Designing a minibinder against translationally-controlled tumor protein homolog

The binder covers a helical surface of the translationally-controlled tumor protein homolog from Percomorphaceae, where lysines lie among hydrophobic side chains. All structures and outcomes here come from computation, and none has been measured.

Target sequence: MMLAWSVVICSFLPFPSTGDEMFSDAFKVKESENGIFFEVEGKTVTRTEGFDDSLIAANASAEEATEGNESSTISGVDIVLNHKLQETGFDKKQYMTYIKDYVKAVKAKLQETKPDRVESFMADIQPEVKKILGNIKNYQFFTGESMNPEGMVGLLDYREDGITPFMLFFKDGLEIEKC

Starting binder: SEEEDNQTRINYFMLLWSLEELIESGKEGEKDKAMFRRMHKKYEKEPKVVYFRNDELKKLRKLLGQ

The binder has 66 residues, so every higher residue number belongs to the target. Each round alters the working design, meaning the best so far, and is compared with it.

Problem: Binder Met14, in the first helix, rests against target Gln126 and Lys130. What does changing methionine 14 to phenylalanine do?

Solution: It ranks worse and is dropped. The ring keeps those neighbours and adds Val129 and Leu133, so extra contact is no guarantee of improvement. Flexible methionine may simply fit better.

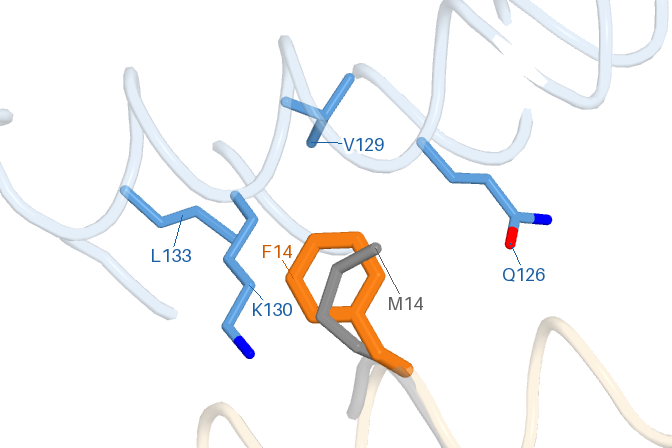
Methionine 14 to phenylalanine near Gln126, Val129, Lys130 and Leu133, with the old side chain gray, the new one orange and target residues blue. Dashes in these pictures mark polar contacts in a single prediction; only those that persist from model to model count as bonds in the text.

Problem: Binder Ile10 lies against target Lys92, Lys130 and Leu133, while Arg53 grazes Asp101. What follows from isoleucine 10 to glutamine with arginine 53 to lysine?

Solution: The pair is predicted to weaken binding and is discarded. The binder cannot be placed reliably. A polar amide may suit the greasy Leu133 poorly, though neither substitution is tested alone.

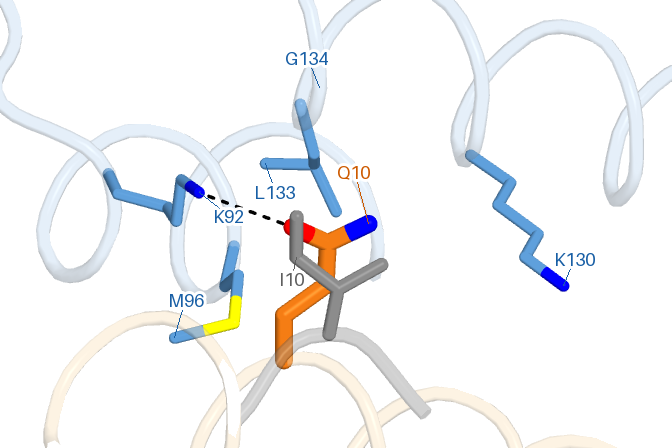
Isoleucine 10 to glutamine near target Lys92, Lys130 and Leu133.

Problem: Along the same helix as Ile10, Trp17 contacts target Lys100, Val103, Gln126 and Val129, and Glu20 forms a salt bridge with Lys100. How do isoleucine 10 to tryptophan, tryptophan 17 to phenylalanine and glutamate 20 to proline fare together?

Solution: They underperform badly in silico and are rejected. With the pose uncertain, crowding at 10, a smaller ring at 17 and a helix-disrupting proline at 20 are all possible causes.

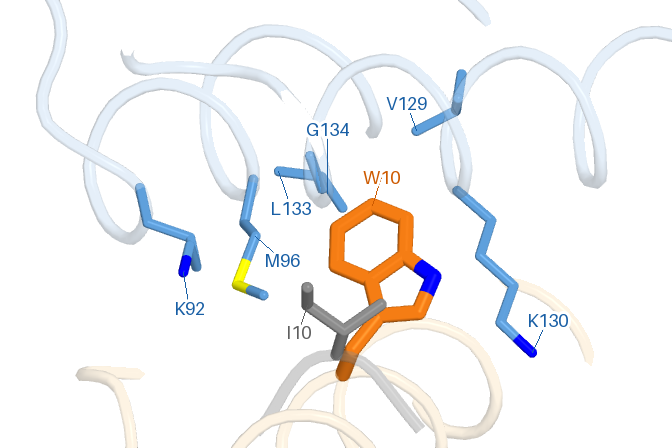
Isoleucine 10 to tryptophan, overlaid on the earlier pose, near target Lys92, Met96 and Leu133.

Problem: Phe52, in the binder's second helix, leans on target Lys100. What happens with phenylalanine 52 to asparagine?

Solution: The ranking is about the same, and the working design stays. Asn52 makes no lasting contact and binder Tyr51 leaves Met96, suggesting that this packing contributes little.

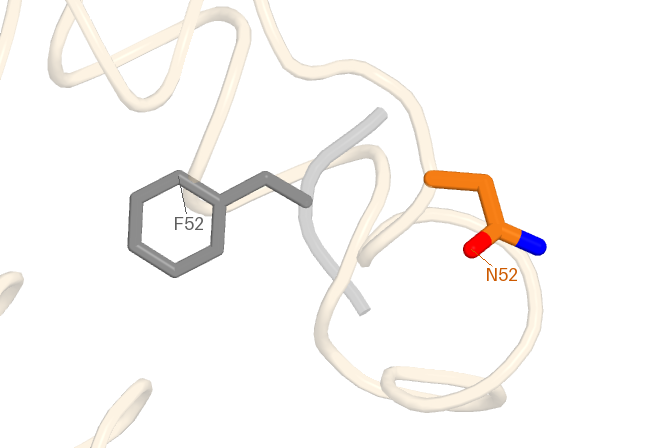
Phenylalanine 52 to asparagine, with the old binder overlaid on the new pose and no target residue close enough to draw.

Problem: Binder Glu24 has no regular target partner, while Glu56 pairs with Lys100 and sits near the like-charged Asp101. What comes of glutamate 24 to asparagine with glutamate 56 to asparagine?

Solution: This round is expected to reduce affinity and is set aside. Neither asparagine engages the target. Losing negative charge opposite a lysine-rich surface could be responsible, as could asparagine's weak preference for helices.

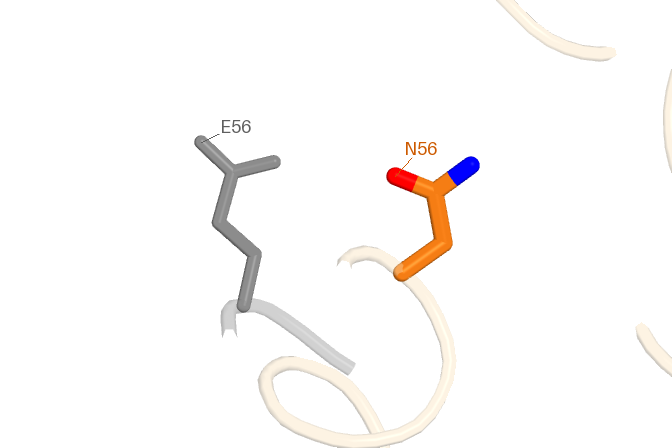
Glutamate 56 to asparagine, with the old binder overlaid on the new pose and no target residue within drawing range.

Problem: Binder Glu21 makes a salt bridge with target Lys107 and touches Met122. What is the effect of glutamate 21 to glycine?

Solution: The variant ranks worse, so Glu21 stays. Glycine gives up both the charge pairing and the packing, and probably loosens the helix too.

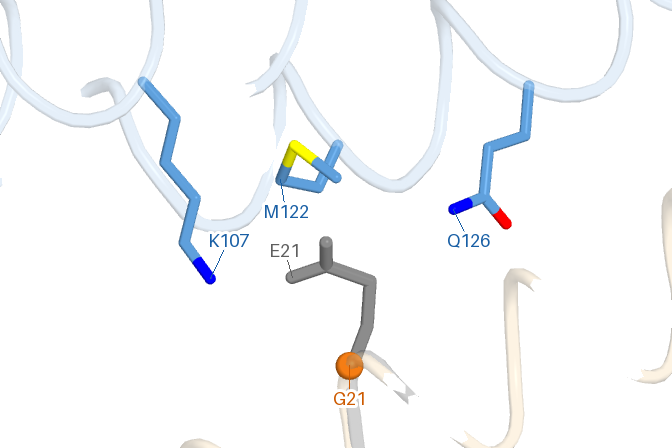
Glutamate 21 to glycine near target Lys107, Met122 and Gln126.

Problem: Arg9, in the binder's first helix, only brushes target Met96, and Gly26 sits in a loop without lasting target contact. What about arginine 9 to glutamate with glycine 26 to proline?

Solution: The pair is predicted to strengthen binding and joins the working design. Glu9 nestles against Lys92 in a salt bridge, and binder Asn6 gains a hydrogen bond to that lysine. Tyr51 leaves the target and Glu56 loses its bridge to Lys100, so those contacts look dispensable. Charge reversal plausibly suits this positive patch, but Pro26, still without a partner, may help by stiffening the loop.

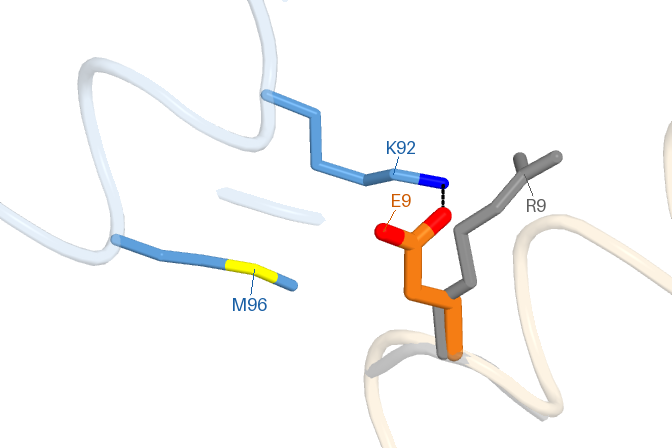
Arginine 9 to glutamate beside target Lys92 and Met96.

Problem: Binder Glu9 now pairs with target Lys92, Ile10 touches Lys92 and Leu133, and Phe13 lies against Met96, Lys100 and Leu133. Where do glutamate 9 to methionine, isoleucine 10 to phenylalanine and phenylalanine 13 to glutamine lead?

Solution: The variant ranks far worse and is abandoned. No dependable pose emerges. Removing an acid while reshaping the hydrophobic face probably spoils the fit, but the blame cannot be divided.

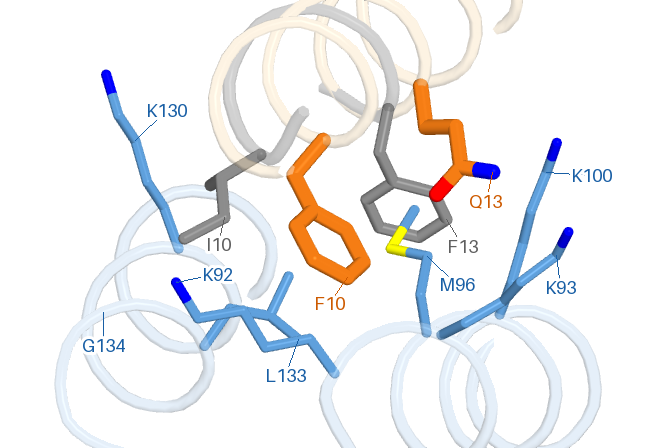
Isoleucine 10 to phenylalanine and phenylalanine 13 to glutamine near target Lys92, Met96, Lys100 and Leu133.

Problem: Glu30 and Asp32, early in the binder's second helix, have no steady hold on the target. What results from glutamate 30 to proline with aspartate 32 to glutamate?

Solution: Predicted binding is essentially unchanged, and neither is kept. Both positions stay off the interface, which probably explains their tolerance.

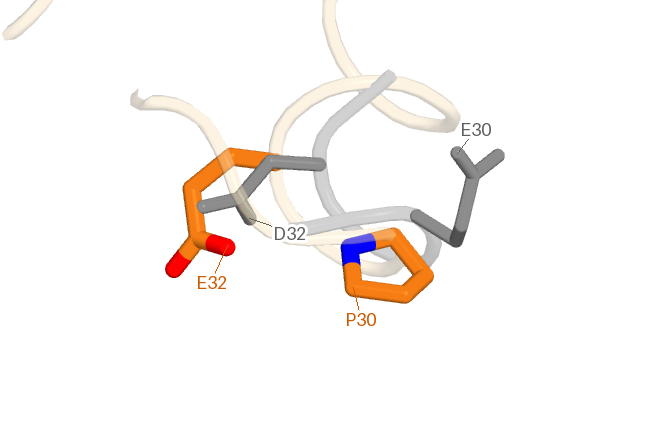
Glutamate 30 to proline and aspartate 32 to glutamate, with no target residue near enough to show.

Problem: Binder Glu20 pairs with target Lys100. How does glutamate 20 to phenylalanine fare?

Solution: It is expected to reduce affinity sharply and is rejected. The binder's placement becomes uncertain. This lone substitution suggests that the site needs an acid facing Lys100, has no room for a ring, or both.

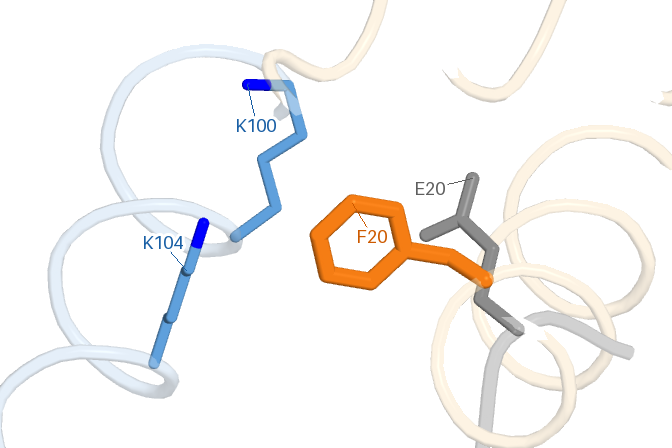
Glutamate 20 to phenylalanine near target Lys100 and Lys104.

Problem: Binder Ile10 touches target Lys92 and Leu133, and Trp17 spans Lys100, Val103, Gln126 and Val129. What do isoleucine 10 to glutamine and tryptophan 17 to serine do together?

Solution: The pair underperforms by a wide margin in silico and is dropped. The pose is again unreliable. Serine presumably cannot cover the valines as tryptophan does, although Gln10 may share responsibility.

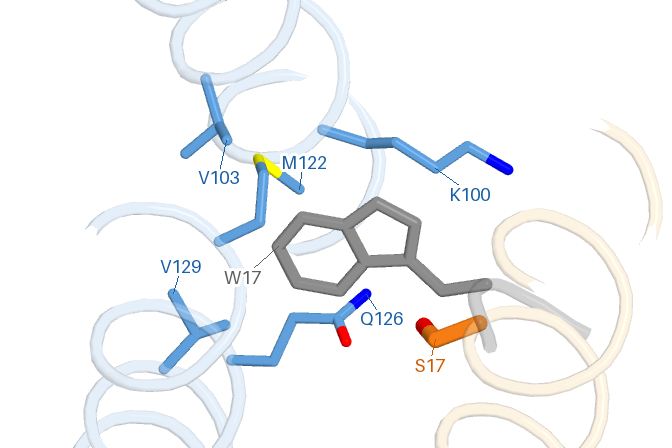
Tryptophan 17 to serine, overlaid on the earlier pose, near target Lys100, Val103, Gln126 and Val129.

Problem: Binder Glu20 bridges to target Lys100, and Glu21 meets Lys107 and Met122. What happens with glutamate 20 to aspartate and glutamate 21 to leucine?

Solution: They rank worse and are not kept. Asp20 preserves its salt bridge, Leu21 touches Met122 and Gln126, and binder Ser18 gains a hydrogen bond to Gln126. The lost Lys107 pairing is a likely cost, as with glycine, though the shorter acid at 20 may also matter.

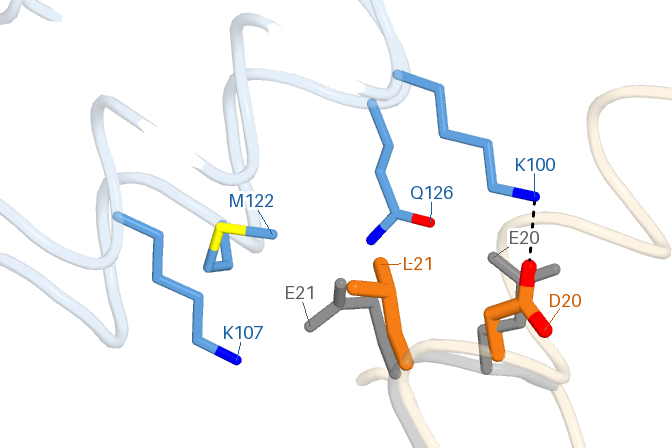
Glutamate 20 to aspartate and glutamate 21 to leucine near target Lys100, Lys107, Met122 and Gln126.

Problem: Binder Glu20 and Glu21 pair with target Lys100 and Lys107, and Lys27 in the loop pairs with Glu119. What follows from glutamate 20 to methionine, glutamate 21 to leucine and lysine 27 to leucine?

Solution: The set is predicted to weaken binding greatly and is discarded. Leu21 contacts Met122 and Gln126, but Met20 and Leu27 find no partners. Lys100 loses Phe13, gains Phe52 and now lies near the like-charged Arg53. Hydrophobic side chains apparently cannot stand in for these salt bridges.

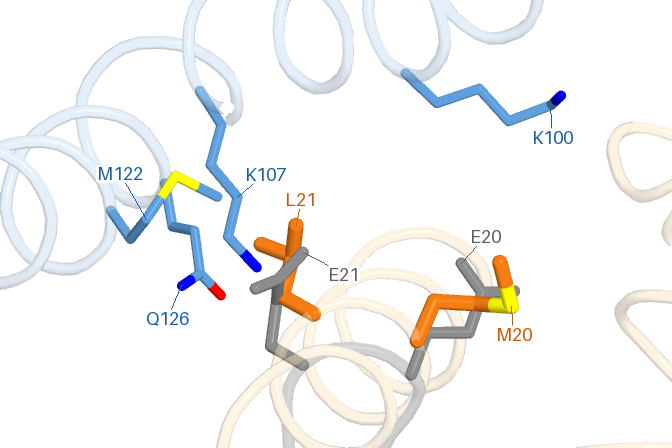
Glutamate 20 to methionine and glutamate 21 to leucine near target Lys100, Lys107, Met122 and Gln126.

Problem: Binder Asn6 rests on target Lys92 and hydrogen-bonds to it. What does asparagine 6 to aspartate do?

Solution: The ranking holds about level, and Asn6 remains. Asp6 forms a salt bridge with Lys92, perhaps adding little because Glu9 already balances that charge.

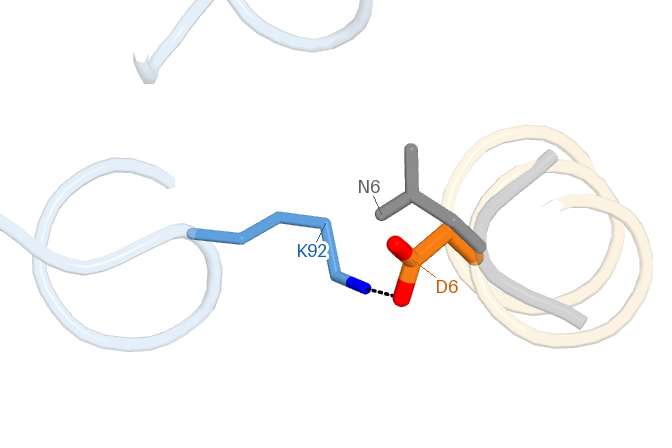
Asparagine 6 to aspartate beside target Lys92.

Problem: Glu44, Lys48 and Tyr51, in the binder's second helix, currently make no consistent target contact. What comes of glutamate 44 to lysine, lysine 48 to glutamine and tyrosine 51 to leucine?

Solution: The variant outperforms the working design in silico and replaces it. None of the new side chains engages the target, so contacts do not explain the gain. An effect on the binder's own fold is possible.

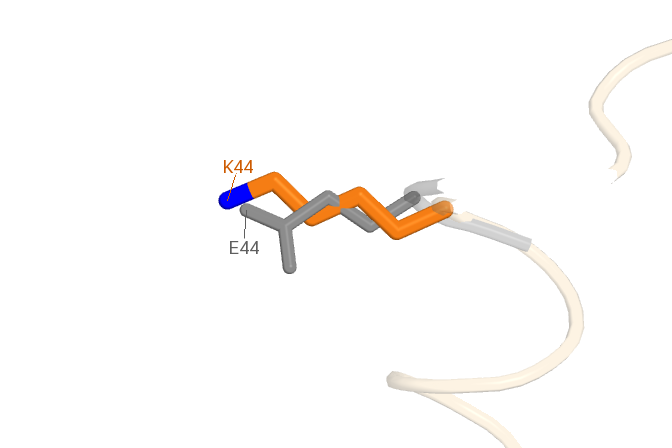
Glutamate 44 to lysine, with no target residue close enough to appear.

Problem: Binder Phe13 lies against target Met96, Lys100 and Leu133. What is the effect of phenylalanine 13 to leucine?

Solution: Affinity is expected to fall, so Phe13 stays. Leucine reaches only Met96, which Met14 and Trp17 now also touch, and Glu9 loses a salt bridge it had formed with Lys93. The larger ring seems necessary to span this patch.

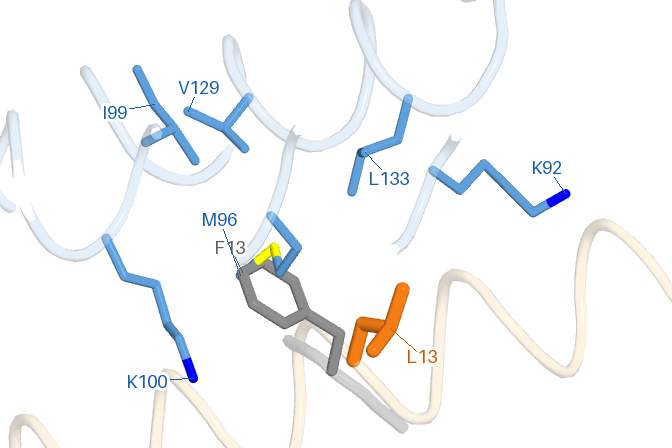
Phenylalanine 13 to leucine near target Met96, Lys100 and Leu133.

Problem: Pro47, in the binder's second helix, has no regular target partner. How does proline 47 to phenylalanine fare?

Solution: It is expected to enhance affinity and is adopted. Phe47 just skims Met96, and Glu9 loses its bridge to Lys93. So light a touch explains little, and removing proline may instead help the helix.

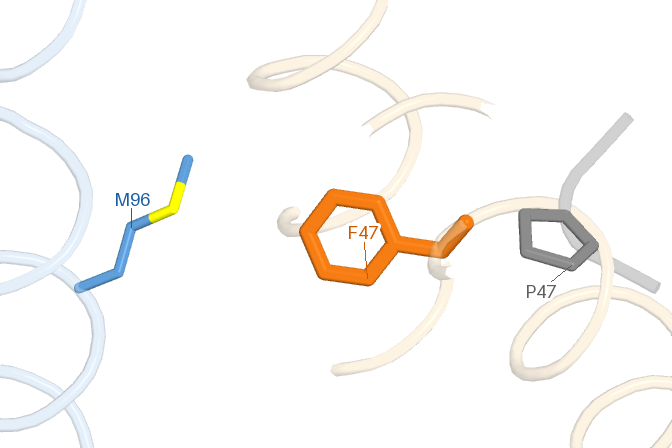
Proline 47 to phenylalanine near target Met96.

This last design is the best overall, ranking far better than the start, with a confidently predicted interface. It carries Glu9, Pro26, Lys44, Phe47, Gln48 and Leu51.

Final binder: SEEEDNQTEINYFMLLWSLEELIESPKEGEKDKAMFRRMHKKYKKEFQVVLFRNDELKKLRKLLGQ

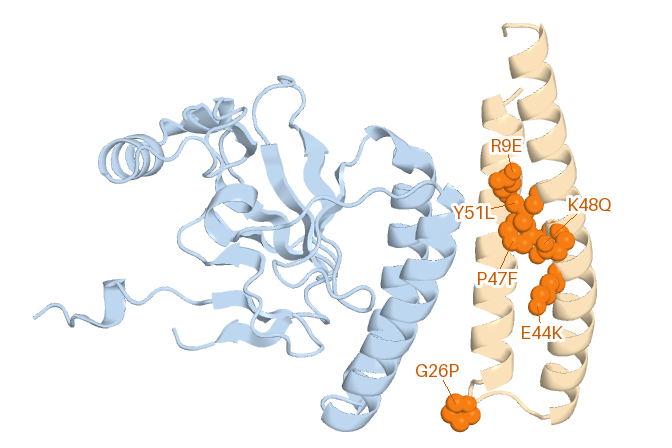
The final complex, with the target pale blue, the binder pale orange and side chains that differ from the start as orange spheres.

The predictions favor a hydrophobic stripe along the binder's first helix: Ile10 against target Leu133, aromatic Phe13 across Met96 and Leu133, flexible Met14 beside Gln126 and Lys130, and broad Trp17 over Val103 and Val129. The evidence for Ile10 and Trp17 comes only from combined substitutions.

Around that stripe, they favor complementary charges: binder Glu9 for target Lys92, Glu20 for Lys100 and Glu21 for Lys107. Position 6 accepts asparagine or aspartate, and the final model also pairs binder Lys27 with Glu119 and Asp55 with Lys93. The second helix can improve with little direct contact. The predictions argue against removing the acids at 20 and 21, shrinking the rings at 13 and 17, putting a ring at 14, or making position 10 polar or bulky.